# Interface edits in a nanobody directed at a glucose-specific EIIA domain

The target was the PTS EIIA type-1 domain of the PTS system glucose-specific EIIA component from *Borreliella burgdorferi*.

Target sequence: DEAFAEKIVGDGIAILPTSNELLAPCDGKIGKIFKTNHAFSLETKEGVEIFVHFGINTLNLNGKGFTRVAEEGINVKQGEVIIRLDLEYLKEHSESVITPVVIAN

Starting nanobody, numbered sequentially: QLQLVETGGGLVKPGGSLRLSCVVSGFTFSEIATAWVRQAPGKELEWVSSIFGDGELTYYEDSVKGRFTISTDNAKNTLYLQMSSLKPEDTAVYYCARLEFTPDGRRRVHWGQGTQVTVSS

Here is the predicted structure of the unmutated complex.
Amino acid sequence: DEAFAEKIVGDGIAILPTSNELLAPCDGKIGKIFKTNHAFSLETKEGVEIFVHFGINTLNLNGKGFTRVAEEGINVKQGEVIIRLDLEYLKEHSESVITPVVIAN
Amino acid sequence: QLQLVETGGGLVKPGGSLRLSCVVSGFTFSEIATAWVRQAPGKELEWVSSIFGDGELTYYEDSVKGRFTISTDNAKNTLYLQMSSLKPEDTAVYYCARLEFTPDGRRRVHWGQGTQVTVSS
Repeated sequence: DEAFAEKIVGDGIAILPTSNELLAPCDGKIGKIFKTNHAFSLETKEGVEIFVHFGINTLNLNGKGFTRVAEEGINVKQGEVIIRLDLEYLKEHSESVITPVVIAN
Repeated sequence: QLQLVETGGGLVKPGGSLRLSCVVSGFTFSEIATAWVRQAPGKELEWVSSIFGDGELTYYEDSVKGRFTISTDNAKNTLYLQMSSLKPEDTAVYYCARLEFTPDGRRRVHWGQGTQVTVSS
């Protein structure tokens, strides 16, 4: 059973977005928003680093379908919009829109 | 098939340096994270460092901060761990691991075979 060993390398889940908005999963401070706007990091006040990555291999879209809404370094609350999605476009042009949410530290 | 191969381990005196390499080959579905994990004799696995995406985001376990640097050379599909100021407690087998998610959302971790680092007087 590799479950314990696998958790040591970024435990997390995948979610299925249903709207044109990629939201903060919890309260925290935005760390990095990747230059192609498909992924971001957030640090909670407890020091937990969370990494959210829209879709599978979506780096290859070179930013198409993504619009940055939030800024690096700001504090956000759960549910605030971080990245706006053209979900129709993204469903047509990406392998999958399943969105990993992982603990990075 | 995704494969990870670590090299660069060896015997070094306290205060010394080593650079570990992990060559990643094969098909991958996700660019989430690649990590270094170590296991000292008789101990559990311990996360050391991770790098996310194309190298923009890095994290370190507290005991190695300032001494170890994780990096990638994306053109060579290679992950590095530069270790300096090595201590006897850094002695361990060091593994490279890659976190991915399949298109249907399943989380998977791929492991290399490990490379031995021994820090001893």

All structures and binding changes described here are computational predictions, not measurements.

## Mutant 1

Binder Phe29, whose backbone hydrogen-bonded to target Asn57, was changed to Ser. The predicted verdict was a slight gain, and the edit was kept. Ser29 only brushed Asn57, while binder Ala35 gained contact with target Val9. Removing the bulky ring may have let the binder settle differently.

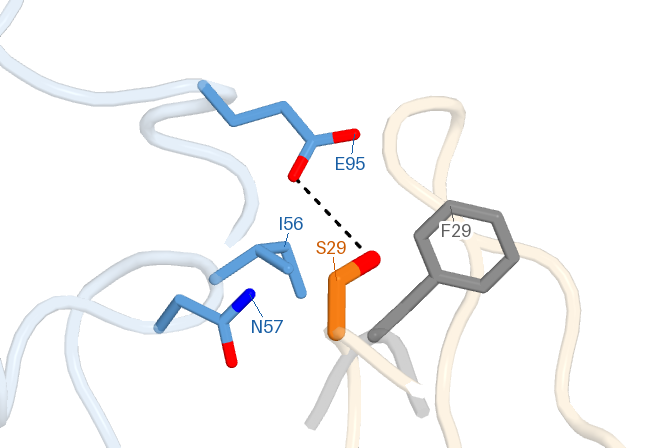
Phe29 to Ser near target Ile56, Asn57 and Glu95, with the old side chain gray, the new one orange and target residues blue. Only one of the repeated predictions is pictured each time, with dashes for its possible hydrogen bonds; some don't hold up in repeat predictions, and the text doesn't count them.

## Mutant 2

Binder Asp104, which grazed target Ile98, was changed to Arg. According to the prediction, the binder held the target about equally well, so Asp104 stayed. Arg also only grazed Ile98, suggesting that charge mattered little at this peripheral position.

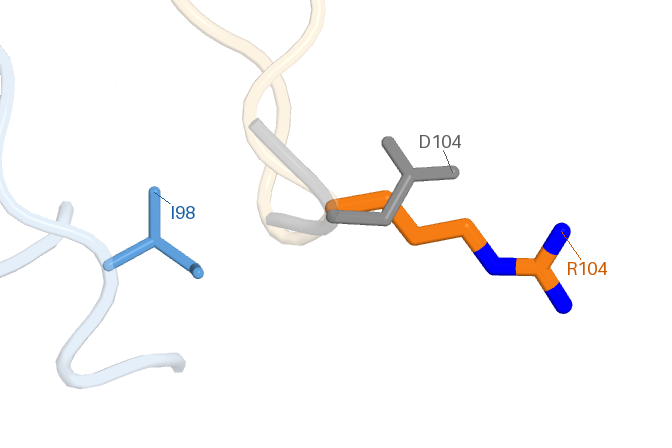
Asp104 to Arg beside target Ile98.

## Mutant 3

Binder Arg107, which hydrogen-bonded to the backbone of target Glu6, Val9 and Gly10, was changed to Ser. With this edit included, the binder was expected to underperform the best design so far, and Arg107 was retained. Ser made no lasting target contact. It was probably too short to reach the backbone carbonyls available to arginine.

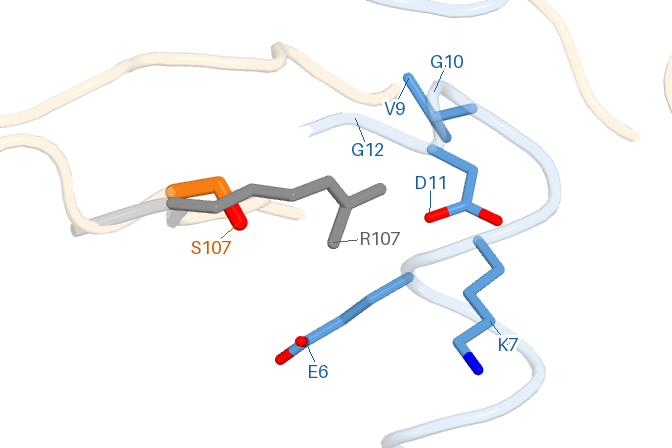
Arg107 to Ser near target Glu6, Val9 and Gly10.

## Mutant 4

Binder Asp104, at the edge of target Ile98, was changed to Leu. This variant was predicted to bind about as tightly as the best design so far and was set aside. Leu hardly reached Ile98, so it probably buried little hydrophobic surface. New hydrogen bonds from binder Glu31 to target His53 brought no evident benefit.

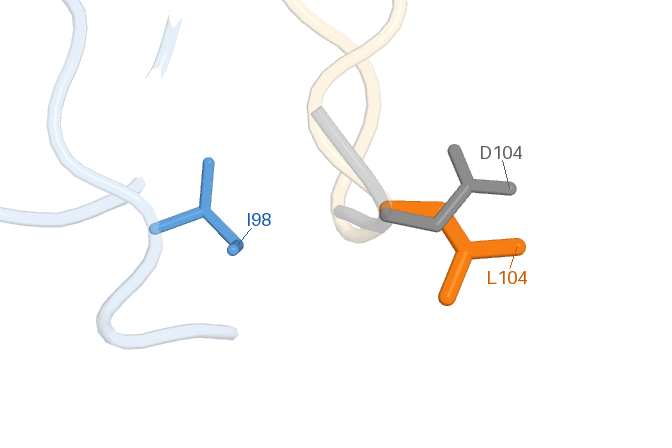
Asp104 to Leu beside target Ile98.

## Mutant 5

Binder Ile32, which rested against target His53 and Pro100, was changed to Asn. The computed verdict was neutral, and Ile32 stayed. Asn made only glancing contact with these residues and target Phe51. Hydrogen bonds from binder Glu31 to target His38 and His53, and a salt bridge from binder Glu56 to target Lys35, may have offset the lost packing.

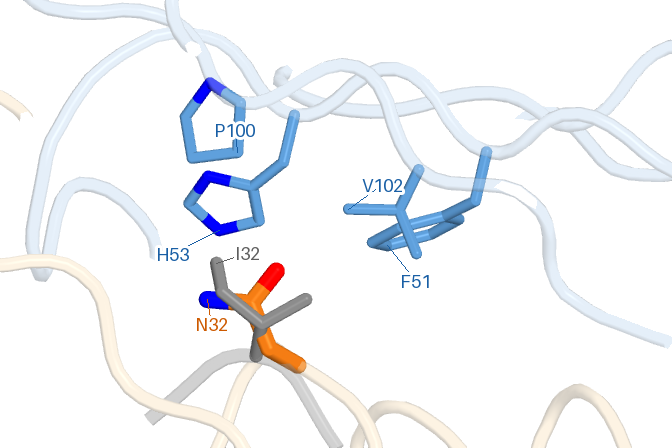
Ile32 to Asn near target Phe51, His53 and Pro100.

## Mutant 6

Three binder edits were combined: Ser30 to Gly, Glu31 to Tyr and Asp104 to Arg. Ser30 had brushed target Asn57, Glu31 had lacked a stable contact, and Asp104 had grazed target Ile98. According to the prediction, the combination made the binder better at holding the target, and all three edits were carried forward.

Gly30 formed a backbone hydrogen bond to target Asn57. Tyr31 lay only loosely against target His53 and Asn57, and Arg104 remained peripheral. Glycine's backbone freedom may have helped the loop fit, although this mutant alone could not separate the edits.

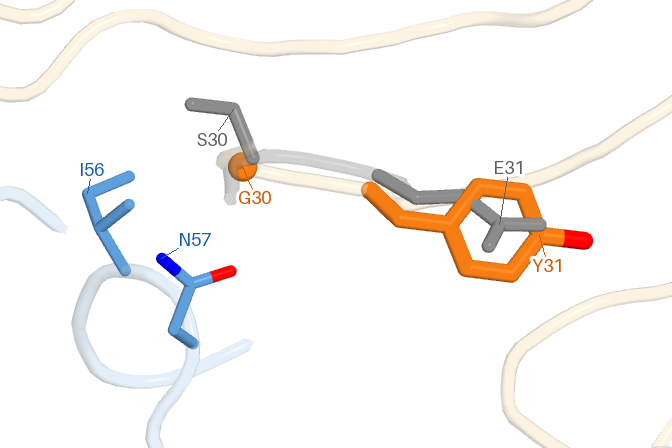
Ser30 to Gly and Glu31 to Tyr near target Ile56 and Asn57.

## Mutant 7

Binder Tyr59, which lay against target Glu49 and Ala104 and hydrogen-bonded to the former, was changed to Arg. With Arg included, the binder was predicted to slightly outbind the best design so far, and the edit was kept. Arg59 preserved the packing and formed a salt bridge with Glu49, a charge pairing that plausibly explained the gain. Salt bridges also appeared from binder Asp54 to target Lys35 and from binder Glu56 to target Lys32.

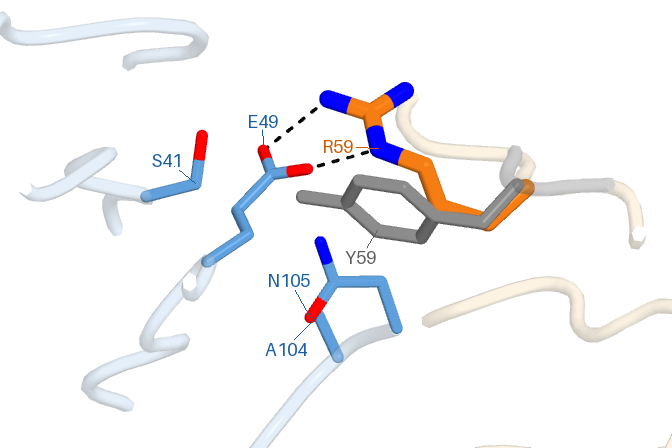
Tyr59 to Arg near target Glu49 and Ala104.

## Mutant 8

Binder Phe101, seated on target Ile13, Ala14, Pro100 and Val102, was changed to Trp. The variant's modelled binding was about as tight as that of the best design so far, so Phe101 stayed. Trp kept those contacts and also reached target Gly12. Phenylalanine apparently already covered the useful part of this hydrophobic patch.

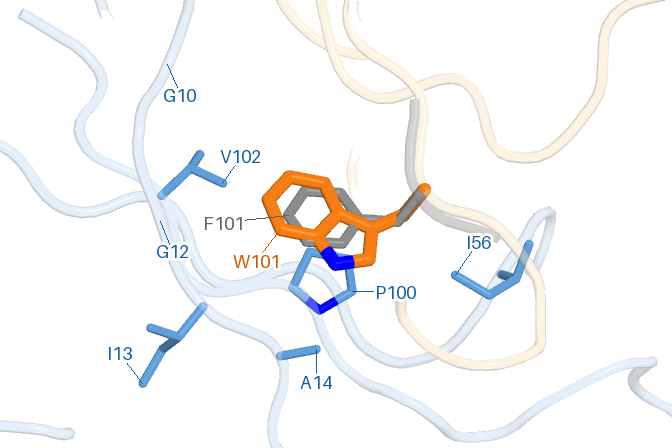
Phe101 to Trp among target Gly12, Ile13, Ala14, Pro100 and Val102.

## Mutant 9

Binder Leu99, which packed against target Val9 and Gly10, was changed to Gly. The predicted verdict was a large loss, and the edit was discarded. Gly99 scarcely met target Ile8 and Val9, and binder Ile32, Ala35 and Leu45 lost contacts, though others formed. Removing the side chain probably left a cavity and may have loosened CDR3, the third binding loop.

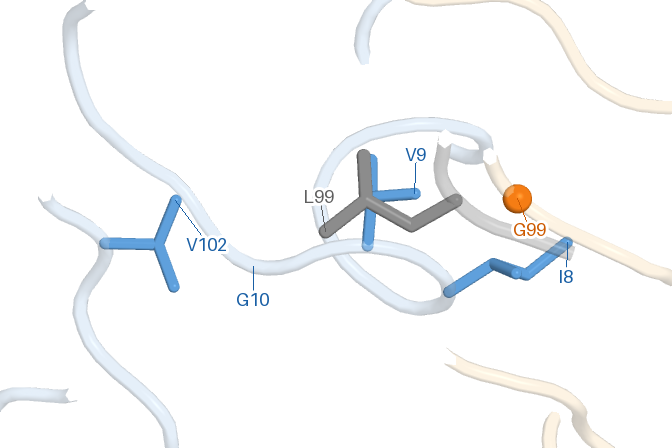
Leu99 to Gly near target Ile8, Val9 and Gly10.

## Mutant 10

The binder edits were Phe52 to Tyr, Thr102 to Phe and Arg107 to Ser. Phe52 had rested on target Phe51 and Ala104, Thr102 had grazed target Ile56, and Arg107 had bonded to the target backbone. According to the prediction, the binder became far worse at holding the target, and none was kept.

Tyr52 retained its partners, Phe102 made only marginal contacts, and Ser107 again lost the hydrogen bonds. Mutant 3 suggested that Ser107 contributed, but the larger loss here could not be assigned to one edit.

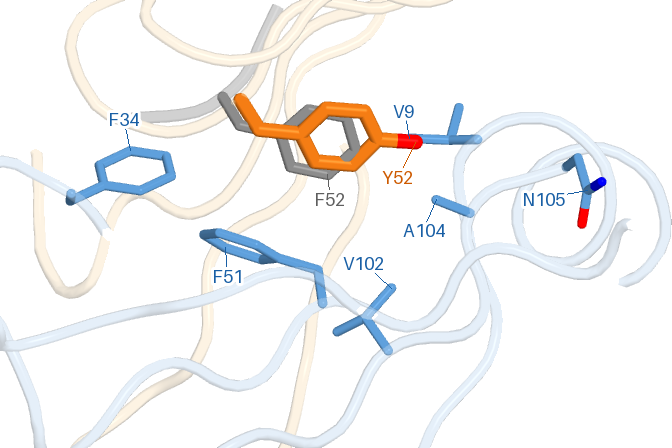
Phe52 to Tyr near target Phe51, Val102 and Ala104.

## Mutant 11

Binder Leu57, which contacted target Phe34, Ser41 and Phe51, was changed to Phe. With this edit, the binder was expected to fall slightly short of the best design so far, and Leu57 stayed. The ring additionally reached target Lys32, Glu49 and Ala104, but binder Asp54 and Glu56 lost their salt bridges to target Lys35. The extra bulk may have disturbed these neighboring charge pairs.

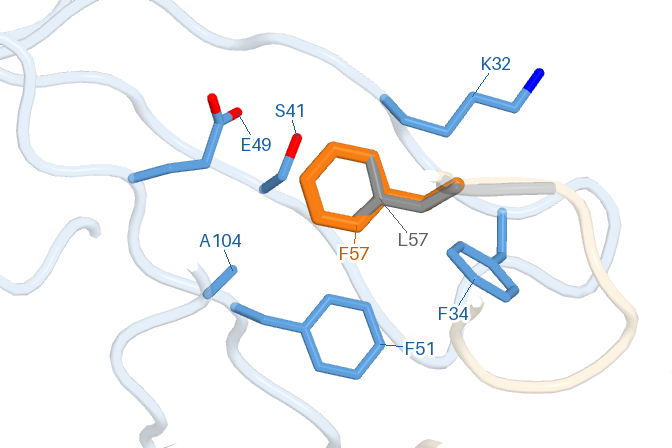
Leu57 to Phe among target Lys32, Phe34, Ser41, Glu49, Phe51 and Ala104.

## Mutant 12

Binder Arg59, which paired with target Glu49 and touched target Ala104, was changed to Lys. This variant was predicted to bind about as tightly as the best design so far and was not adopted. Lys kept the Glu49 salt bridge, although the Ala104 contact and the binder's salt bridges to target Lys35 disappeared. Positive charge thus seemed more important here than side-chain shape.

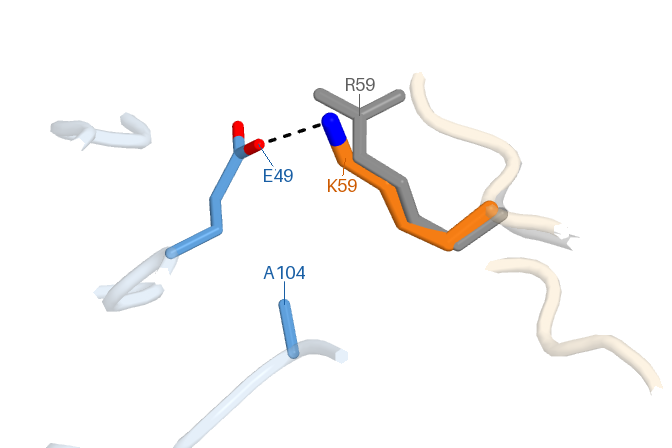
Arg59 to Lys near target Glu49 and Ala104.

## Mutant 13

Binder Gly30, whose backbone hydrogen-bonded to target Asn57, was changed back to Ser. The computed verdict was a large loss, and Gly30 was retained. Ser30 lay against target Ile56 instead of bonding to Asn57, and binder Leu57 lost contact with target Phe51. This isolated reversal supported a role for Gly30 in mutant 6, perhaps through a loop conformation less accessible to serine.

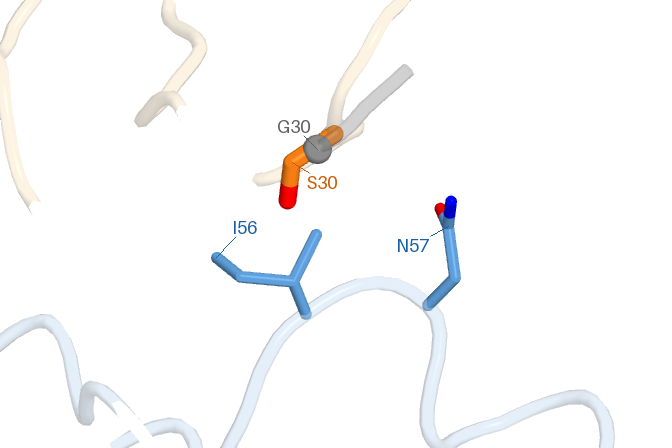
Gly30 to Ser near target Ile56 and Asn57.

## Mutant 14

The binder edits were Ile32 to Tyr, Asp54 to Ile and Leu99 to His. Ile32 had touched target Phe51, His53 and Pro100; Asp54 had touched target Phe34 and Leu59 and paired with Lys35; Leu99 had covered target Val9 and Gly10. With these edits, the binder was expected to fall far below the best design so far, and they were discarded.

The binder could not be placed reliably, so contacts offered no explanation. Crowding at position 32, lost charge at 54 and added polarity at 99 were all possible causes.

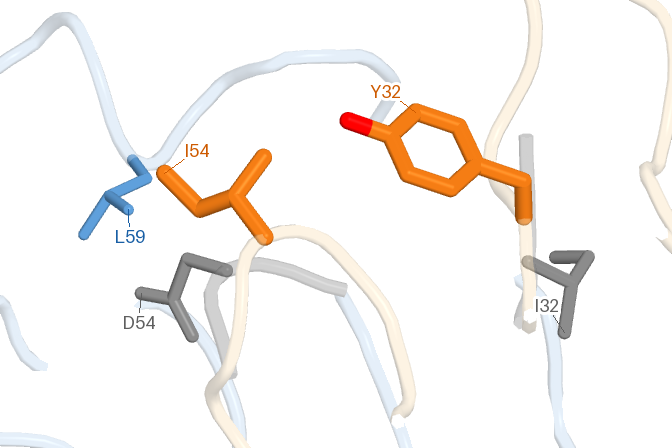
Asp54 to Ile and Ile32 to Tyr with target Leu59, the old binder overlaid on the new pose.

## Mutant 15

Binder Glu56, which packed against target Lys32, Phe34 and Lys35 and formed salt bridges with both lysines, was changed to Gln. The variant's predicted binding roughly matched that of the best design so far, and Glu56 stayed. Gln lost the salt bridges but preserved the packing and a hydrogen bond to the Lys35 backbone, suggesting that the charge was dispensable.

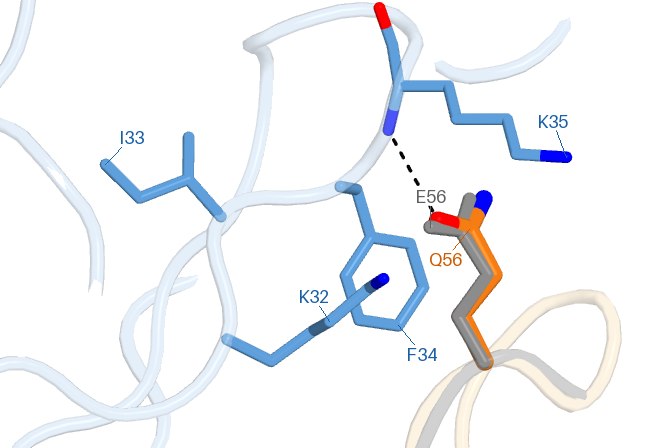
Glu56 to Gln beside target Lys32, Ile33, Phe34 and Lys35.

## Mutant 16

The binder edits were Ile32 to Tyr, Gly53 to Ser and Val109 to Leu. Ile32 had rested on target Phe51, His53 and Pro100, Gly53 had brushed target Phe34, and Val109 had contacted target Val9. According to the prediction, the binder held the target far less well, and the edits were dropped.

No dependable pose emerged to explain the loss. Each edit added bulk, making crowding plausible. Tyr32 was shared with mutant 14 but was never tested alone.

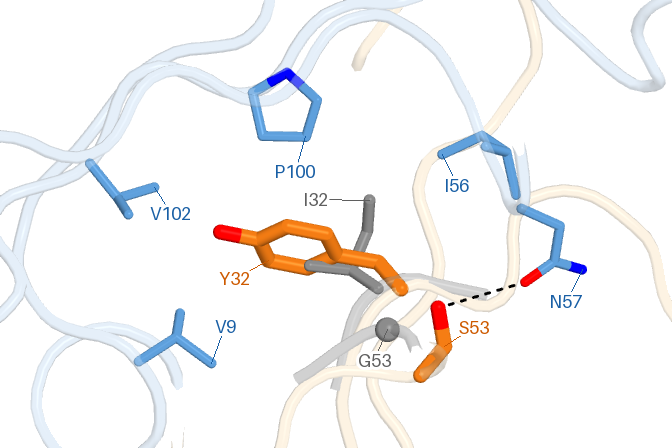
Ile32 to Tyr and Gly53 to Ser with target Val9, Ile56, Asn57, Pro100 and Val102, the old binder overlaid on the new pose.

## Final design

The best design was mutant 7, which was predicted to bind far better than the starting nanobody. It carried Phe29 to Ser, Ser30 to Gly, Glu31 to Tyr, Tyr59 to Arg and Asp104 to Arg.

Final sequence: QLQLVETGGGLVKPGGSLRLSCVVSGFTSGYIATAWVRQAPGKELEWVSSIFGDGELTRYEDSVKGRFTISTDNAKNTLYLQMSSLKPEDTAVYYCARLEFTPRGRRRVHWGQGTQVTVSS

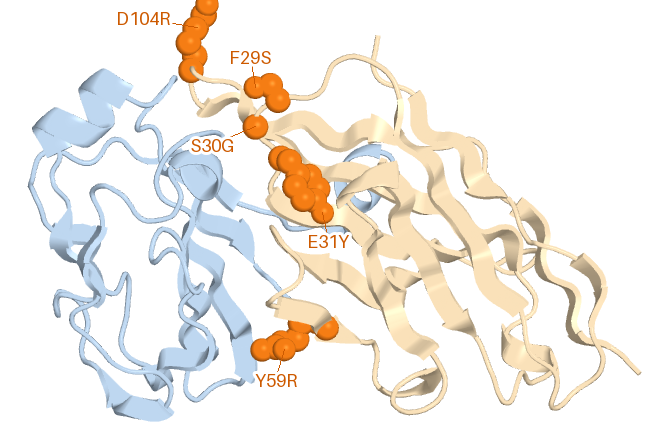
The final complex, with the target pale blue, the binder pale orange and side chains that differ from the start as orange spheres.

## What the predictions favored

The predictions most clearly favored three binder residues: a flexible Gly30 with its backbone bonded to target Asn57, a hydrophobic Leu99 against target Val9 and Gly10, and a long Arg107 donating hydrogen bonds to the target backbone. Smaller preferences were for Ser over Phe at binder position 29, Leu over Phe at 57, and a positive charge at 59 facing target Glu49. Either Phe or Trp suited binder position 101. Binder Val37, Leu45, Trp47 and Trp111 together covered target Ala5, Ile8 and Val9 but were not varied.

Charge at binder positions 56 and 104 appeared to matter little, and position 32 tolerated Asn as well as Ile. The predictions argued against replacing binder Gly30 with Ser, against shortening Leu99 or Arg107 and, less certainly, against a bulky Tyr at position 32.